# Mutations in an antibody Fv modelled against a Burkholderia Cro/Cl family transcriptional regulator

The target was a Cro/Cl family transcriptional regulator from Burkholderia.

Target sequence (residues cited without a prefix): MNKLLAFINGMAVAARANFCARIGASEGYLRKAISVGHNLGAGLCVRIERESSHEVTRRDLRPDDWQDIWPELTEQKEVA

Starting Fv (heavy chain H:, light chain L:, each numbered sequentially): VH: QVQLVQSGAEVKKPGSSVKVSCKASGGTLRNHTISWVRQAPGQGLEWMGGIFARYGTTNYAQKFQGRVTITADESSAYMELSSLRSEDTAVYYCATIDSRSGRSAFEYWGQGTLVTVSS VL: DIQMTQSPSTLSASVGDRVTITCRASQNIENYLAWYQQKPGKAPNLLIYKASKLYTGVPSRFSGSGSGTEFTLTISSLQPDDLATYYCQQSFYLRTFGQGTKVEVK

Backbone model:
């Protein structure tokens, strides 16, 4: 969640407004969720990952339980 | 397992633009961010910006905002730097992060492209 | 911008020596730190990611430690193949490299 805060703080005001519109959540909601340590819903996490160009990933947003939500992100062994 | 091959060296005059390409082989860039990192002679590494190829979304270092444009498709990425100055003389690398891995680190690098800006 | 400062800038060591390189971030970057090795005329190679995790194929004499603002790369017994320049890089907010540490032979 602190990585999301850094990403939001690094954007210009107009860019933040556009980002929030594309993910379907207000800046105020995001900042409050970060401040109180509230988990974001899985769908919102996917949209944040997409709209941040993967600078803030689903793993970054849900570090404690991403494996339960997105088991397909578990690293696959490439060589059998 | 991706191999990155970059376009050849370039000599440019001040004020012009350069476009460097980075082609993936042995895989796709679909789930990768592709960044451009440069290194002036005898100097350190400098991150310029990156793109997530599937969606075309970009992030740029503040220093290069307005001069750099990064584009990509599933197999290639491109970096264009405009209004070239002698200080832009450097080796330009493309480098990738598998966005699914959680490593957040550049695993694959191109061989580098020397761009020389001289009058 | 998050500034990354490495020390020393140049380090002379003998084969077999324990080598320690440090990297300081201008703000808390948690564990979003990587270490790279670069030899002259070559692209960098990843050594360590997430501050302390050894990348596949990297010799076990390399290790990373630290979190927050202070980070260390250690080579437990320097080999001839390890004579190179080493860079730290943060990925907490965008990306920034340290200025590099050149390891030379004594």
């Amino acid at each position: 969640m602190n990585k999301l805060l850094a990403f939001i703080n690094g954007m210009a005001v107009a860019a933040r407004a556009n980002f929030c519109a594309r993910i379907g959540a207000s800046e105020g909601y995001l900042r409050k969720a970060i401040s109180v340590g509230h988990n974001l819903g899985a769908g919102l996490c996917v949209r944040i990952e997409r709209e941040s160009s993967h600078e803030v990933t689903r793993r970054d947003l849900r570090p404690d339980d991403w494996q339960d939500i997105w088991p397909e992100l578990t690293e696959q062994k490439e060589v059998a | 397992q991706v191999q990155l091959v970059q376009s050849g060296a370039e000599v440019k005059k001040p004020g012009s633009s350069v476009k460097v390409s980075c082609k993936a082989s042995g895989g796709t860039l679909r789930n990768h961010t592709i960044s451009w990192v440069r290194q002036a002679p005898g100097q350190g590494l400098e991150w310029m910006g990156g793109i997530f190829a599937r969606y075309g979304t970009t992030n740029y270092a503040q220093k290069f905002q307005g001069r750099v444009t990064i584009t990509a498709d599933e197999s290639s990425a491109y970096m264009e730097l405009s209004s070239l100055r002698s200080e832009d003389t450097a080796v330009y690398y493309c480098a990738t992060i598998d966005s699914r891995s959680g490593r957040s680190a550049f695993e694959y690098w191109g061989q580098g492209t020397l761009v020389t800006v001289s009058s | 911008d998050i500034q990354m400062t490495q020390s020393p800038s140049t380090l002379s060591a003998s084969v077999g020596d324990r080598v320690t390189i440090t990297c300081r971030a201008s703000q808390n970057i948690e564990n979003y730190l990587a270490w790279y090795q670069q030899k002259p005329g070559k692209a960098p190679n990843l050594l360590i990611y997430k501050a302390s995790k050894l990348y596949t194929g990297v010799p076990s004499r390399f290790s990373g430690s630290g979190s927050g603002t202070e980070f260390t790369l250690t080579i437990s017994s320097l080999q001839p193949d390890d004579l190179a320049t080493y860079y730290c890089q943060q990925s907490f907010y965008l990306r920034t490299f340290g200025q590099g540490t050149k390891v030379e032979v004594k």

All structures, and all judgements of whether a mutation changed binding, were computed rather than measured.

## H:I97L and H:S99Y

Combining H:I97L and H:S99Y in CDR-H3 gave a poorer predicted binder than the starting Fv, which remained the working design. Position H:97 made no stable contact with either side chain. H:S99 had packed against the target's H54 and hydrogen-bonded to it, whereas tyrosine kept only the packing. Elsewhere, a backbone hydrogen bond from H:T58 to S53 disappeared and one from L:L94 to E55 formed. A bulky ring may have fitted poorly beside H54, although the mutations were not separated here.

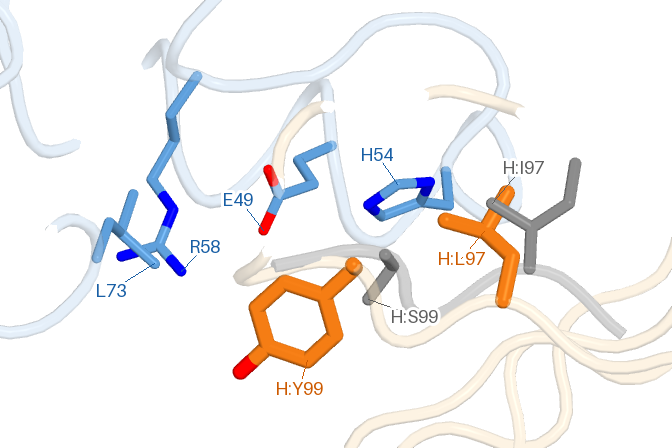
H:S99Y and H:I97L are shown with target residues E49, H54, R58 and L73, with old side chains in gray, new ones in orange and the target's residues in blue. In every panel, a dashed line is a polar contact in that particular model; the text goes by what most predictions agree on, which may be fewer bonds.

## L:Y32I and L:S91Y

L:Y32I in CDR-L1 and L:S91Y in CDR-L3 left predicted binding about the same and were not retained. Isoleucine packed on K3, as L:Y32 had, but gave up the packing and hydrogen bond with D60. Position L:91 still bonded to K3 through its backbone, an interaction that needs no particular side chain. H:F52 gained a backbone bond to S53, while H:T58 and L:F92 lost theirs to S53 and K3, and H:R103 lost its salt bridge to E75. These losses had surprisingly little net effect.

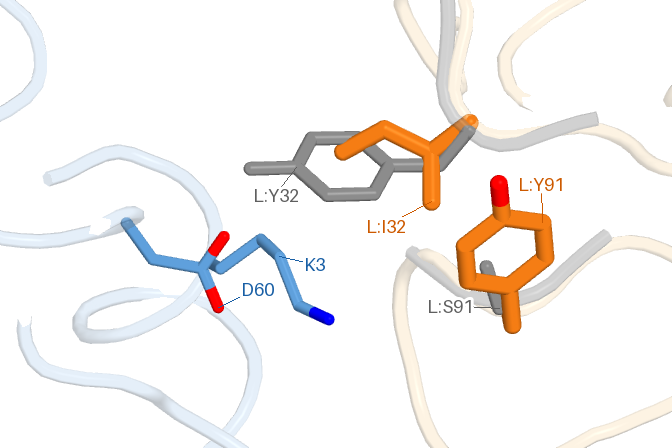
L:Y32I and L:S91Y are shown with K3 and D60 of the target.

## H:Y55R and H:N59F

With H:Y55R and H:N59F in CDR-H2, the modelled interaction became far weaker, and the pair was discarded. H:Y55 had rested against R50, and H:N59 had hydrogen-bonded to the backbone of S52. The variant could not be placed reliably on the target, so its contacts were unknown. Arginine might have been repelled by R50, and a phenylalanine side chain cannot replace asparagine's hydrogen bond; either could have contributed.

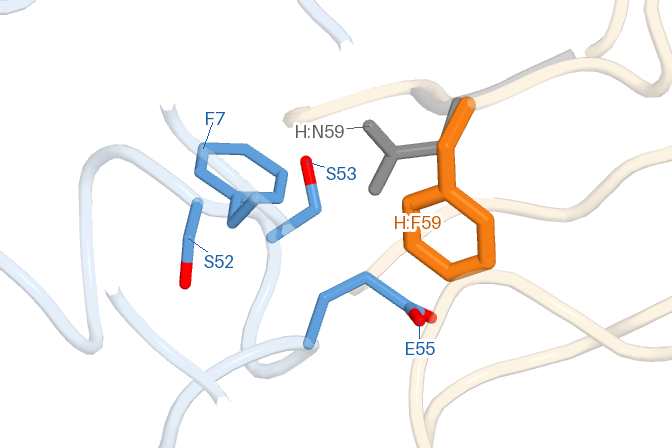
H:N59F is shown near target residues F7, S52, S53 and E55, with the variant laid onto the earlier design's pose.

## H:Y55V

H:Y55V made no appreciable difference to predicted binding, and the working design kept tyrosine. Valine packed against R50 just as the ring had, suggesting that a small nonpolar side chain was enough for this contact.

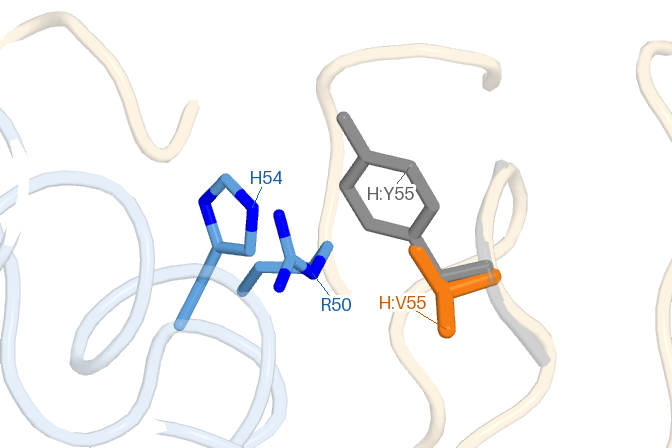
H:Y55V is shown beside the target's R50 and H54.

## H:R100G and H:Y55-retaining L:Y32L

H:R100G together with L:Y32L was predicted to diminish binding, and neither was kept. Glycine preserved the backbone hydrogen bond from H:100 to R59 but had no side chain to pack on L73. Leucine at L:32 contacted K3 but not D60, and L:F92 lost its backbone bond to K3. Similar light-chain losses had been tolerated in the L:Y32I variant, which cast some suspicion on the glycine, perhaps through lost packing or a more flexible CDR-H3.

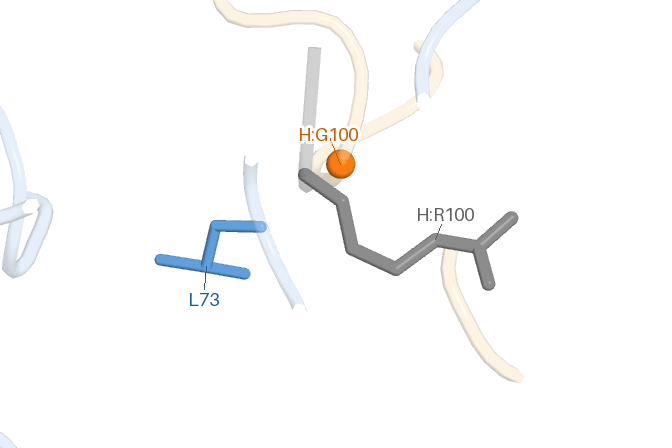
H:R100G is shown with the target's L73.

## H:R103N

The CDR-H3 mutation H:R103N gave a predicted binder of similar strength and was not adopted. Asparagine lost the salt bridge to E75 and found no stable partner. Meanwhile H:T33 came to pack on H54, H:F52 replaced H:T58 in backbone bonding to S53, and L:L94 bonded to E55. The salt bridge was apparently either of little value or offset by these adjustments.

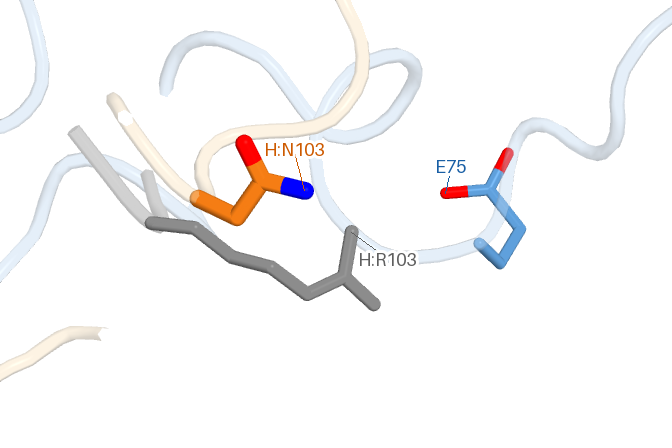
H:R103N is shown with the target's E75.

## H:R100N and L:R95Q

H:R100N and L:R95Q yielded a much poorer predicted binder, and both arginines stayed. H:R100 had contacted R59 and L73, while L:R95 in CDR-L3 had formed a salt bridge with E55. No dependable binding geometry emerged for the variant. Neutral glutamine cannot supply that charge pairing, a plausible cause that could not be distinguished from the effect of H:R100N.

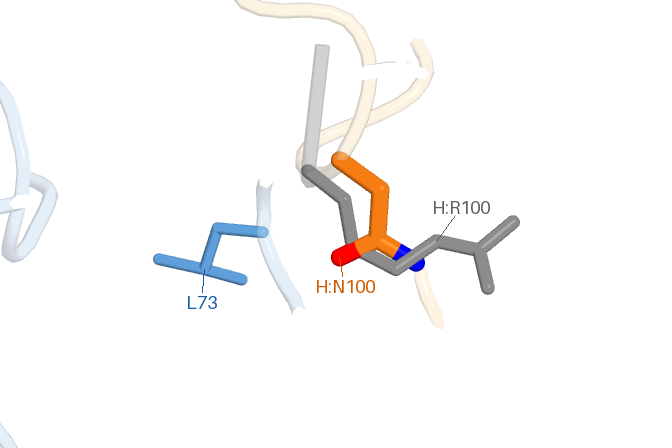
H:R100N is shown near the target's L73, with the variant superimposed on the earlier design's pose.

## H:S99T and L:Y93F

H:S99T with L:Y93F was predicted to boost binding, and this variant became the working design. Threonine still packed on H54, now hydrogen-bonding to it through the backbone. In CDR-L3, phenylalanine lost the tyrosine's hydrogen bond to the G10 backbone but kept its packing on A6, F7 and G10, a nonpolar helical surface suited to a plain aromatic ring.

H:T33 also packed on H54, and backbone bonds formed from H:F52 to S53 and from L:L94 to E55. S53 lost its bonds with the H:T57 side chain and H:T58 backbone. Much of this rearrangement had accompanied H:R103N without predicted benefit, so the new side chains themselves probably mattered, though their shares were unresolved.

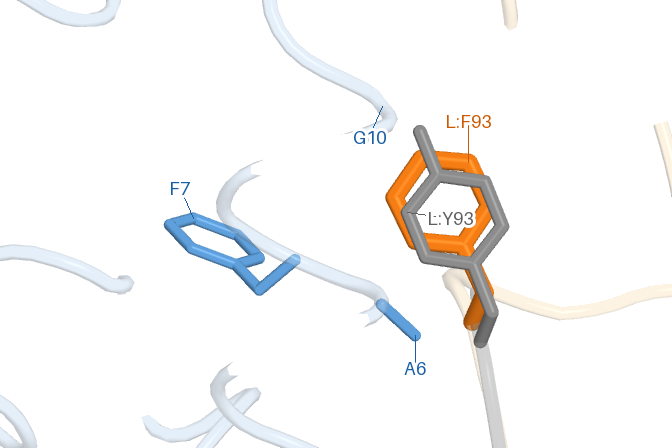
L:Y93F is shown against target residues A6, F7 and G10.

## H:T99L and L:F92Q

The modelled interaction weakened sharply with H:T99L and L:F92Q, which were rejected. H:T99 had engaged H54, and L:F92 had covered N2, K3 and A6 while bonding to K3 through its backbone. The variant's placement was too uncertain to assign contacts. Leucine may have crowded H54, or polar glutamine may have been a poor substitute for a ring lying along the target's first helix.

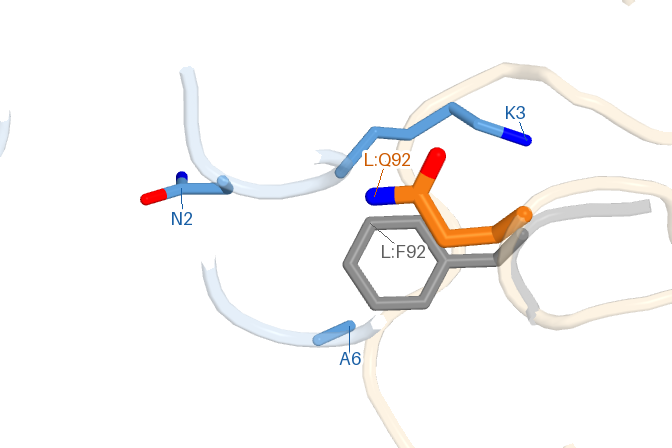
L:F92Q is shown with target residues N2, K3 and A6, the variant being overlaid on the earlier design's pose.

## H:T57Y

On its own, H:T57Y in CDR-H2 was predicted to diminish binding greatly, so threonine was retained. Tyrosine kept the packing and backbone bond with S53, added packing on R50 and E51, and hydrogen-bonded to E51. However, threonine's bond to the R50 backbone vanished, as did the H:F52 bond to S53, the H:T99 bond to H54 and the packing of H:T33 on H54. The larger ring seemed to win its own contacts by disturbing the fit around S53 and H54.

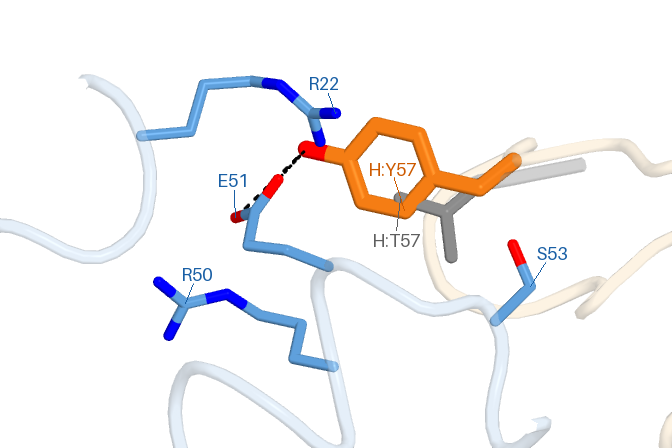
H:T57Y is shown among target residues R22, R50, E51 and S53.

## H:F52M and H:R100G

Pairing H:F52M in CDR-H2 with H:R100G produced a poorer predicted binder that was not carried forward. Methionine packed on S53 and H54 but lost phenylalanine's contact with R50 and its backbone bond to S53. Glycine again preserved the backbone bond to R59. A flexible chain may have covered this surface less well than a ring, but H:R100G had now appeared twice in weaker predicted binders and could also have been responsible.

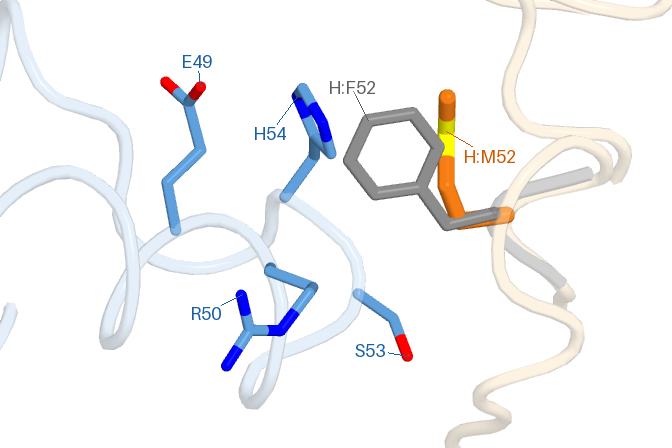
H:F52M is shown with E49, R50, S53 and H54 of the target.

## H:T58S and L:Y49H

Predicted binding was essentially unchanged by H:T58S and the framework mutation L:Y49H, and the working design stood. Both threonine and serine at H:58 only grazed S53, and neither residue at L:49 made a lasting contact, consistent with peripheral positions in this complex.

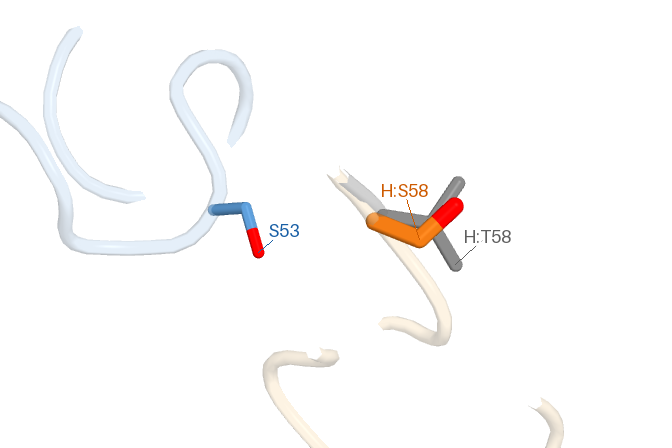
H:T58S is shown next to the target's S53.

## H:R100L and L:Y55F

The modelled interaction grew stronger with H:R100L and L:Y55F, and both entered the working design. By this stage H:R100 contributed only its backbone bond to R59. Leucine kept that bond and added packing on Q76, while also removing a positive charge near the target's arginine. Position L:55 in CDR-L2 had no stable contact before or after. Leucine was thus the likelier source of the gain, although an indirect effect of L:Y55F was not excluded.

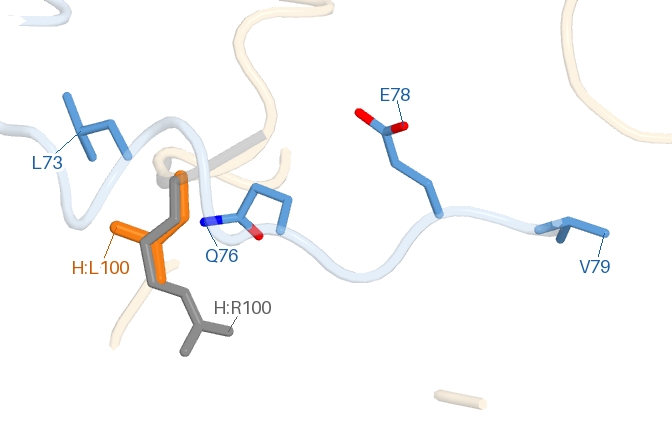
H:R100L is shown with target residues L73, Q76, E78 and V79.

## H:G102L and L:Y32Q

H:G102L in CDR-H3, combined with L:Y32Q, was predicted to diminish binding, and the pair was dropped. Leucine packed on R59 and W66, where glycine had only brushed R59, and H:T57 gained packing on E51. Against this, H:L100 lost its backbone bond to R59, and L:K50 came close to that similarly charged residue. Glutamine at L:32 lost D60 and scarcely reached K3. Either a displaced CDR-H3 or the missing packing on K3 could have outweighed the new contacts.

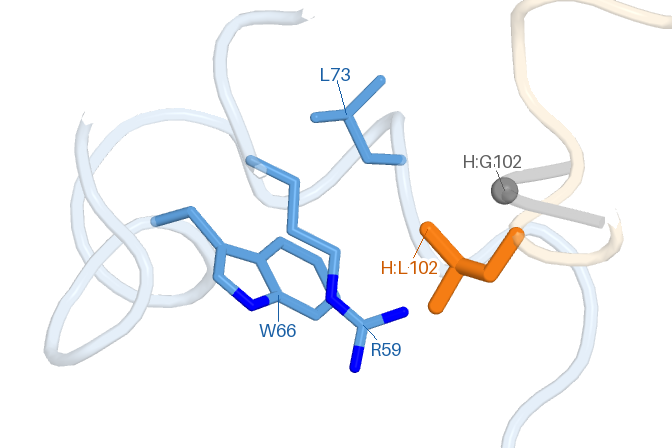
H:G102L is shown with the target's R59, W66 and L73.

## H:F52W

H:F52W gave a better predicted binder and became the working design. Tryptophan preserved the backbone bond to S53 and the packing on S53 and H54, and extended across E49 and R50. H:T57 also gained packing on E51. As the sole mutation, it could be credited with the improvement, probably because the broader indole covered more of the helix end without dislodging its neighbours.

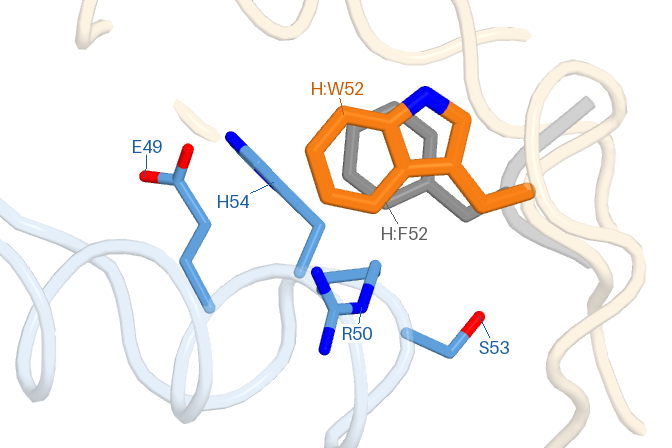
H:F52W is shown against target residues E49, R50, S53 and H54.

## H:I97L

H:I97L alone left the modelled interaction about as strong as before and was not kept. Leucine packed on H54, which isoleucine had only skimmed, but the closer contact brought no evident advantage.

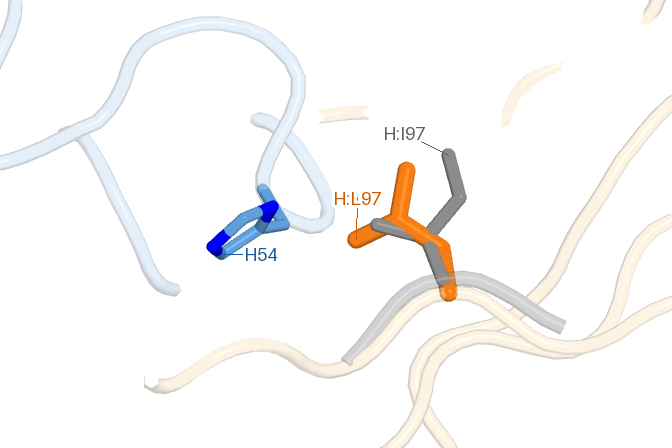
H:I97L is shown with the target's H54.

## H:T58H

H:T58H was likewise neutral for predicted binding, and threonine stayed. Histidine made the same marginal contact with S53. Together with the serine variant, this suggested that side-chain size mattered little here.

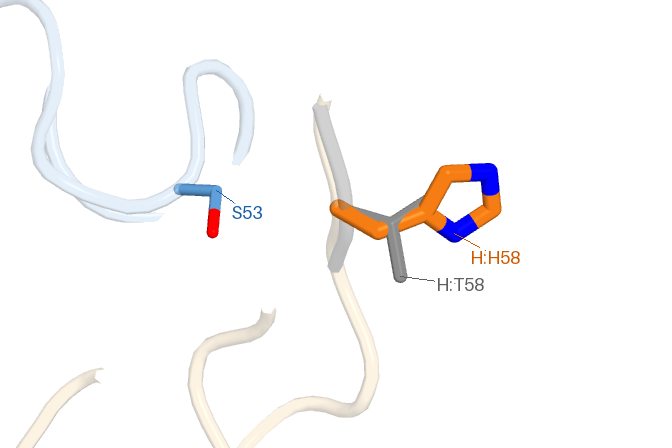
H:T58H is shown beside the target's S53.

## H:I97L and H:T99Y

H:I97L with H:T99Y made a far poorer predicted binder and was rejected. Tyrosine retained the packing and backbone bond with H54, and position H:97 remained marginal, so the contacts did not explain the loss. Because H:I97L alone had been neutral in this same design, the tyrosine was implicated, in line with the earlier variants carrying large residues at H:99.

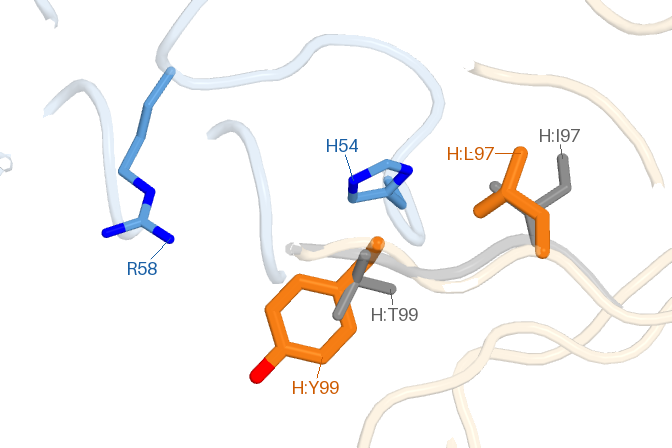
H:T99Y and H:I97L are shown with the target's H54 and R58.

## The resulting design

The best design carried H:F52W, H:S99T, H:R100L, L:Y55F and L:Y93F. It was a far better predicted binder than the starting Fv, and its interface was modelled with confidence.

Final sequence: VH: QVQLVQSGAEVKKPGSSVKVSCKASGGTLRNHTISWVRQAPGQGLEWMGGIWARYGTTNYAQKFQGRVTITADESSAYMELSSLRSEDTAVYYCATIDTLSGRSAFEYWGQGTLVTVSS VL: DIQMTQSPSTLSASVGDRVTITCRASQNIENYLAWYQQKPGKAPNLLIYKASKLFTGVPSRFSGSGSGTEFTLTISSLQPDDLATYYCQQSFFLRTFGQGTKVEVK

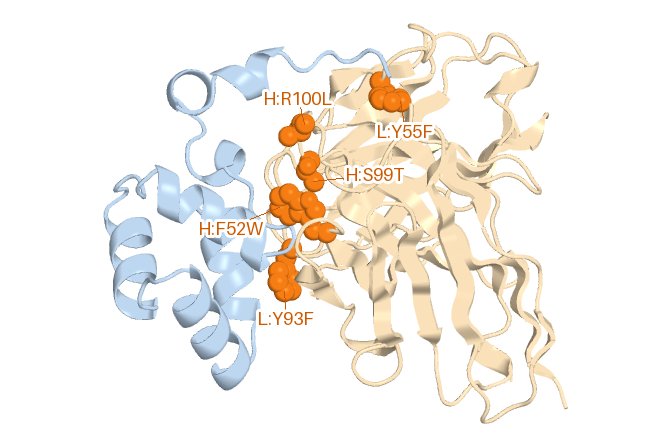
The whole final complex is shown with the target in pale blue, the binder in pale orange and the side chains that differ from the start as orange spheres.

## What the predictions favored

The predictions favored close coverage of the target from E49 to E55. This called for a broad aromatic at H:52, with tryptophan preferred, and compact residues at H:57 and H:99, where threonine fitted around S53 and H54. H:N59 bonded to the S52 backbone and L:R95 paired with E55; both appeared worth preserving, though neither was mutated alone.

On the target's first helix, the favored design placed phenylalanines at L:92 and L:93, with L:Y32 spanning K3 and D60. At H:100 it used leucine, which packed on Q76 while its backbone held R59. H:58 was permissive, H:55 accepted valine, and H:103 tolerated the loss of its charge.

The clearest things to avoid were tyrosine at H:57 and bulk at H:99. Glycine at H:100, leucine at H:102, arginine at H:55 and glutamine at L:92 were also suspect, on evidence from paired mutations only. Added contacts were not favored when they came at the expense of the backbone hydrogen bonds to S53, H54 and R59.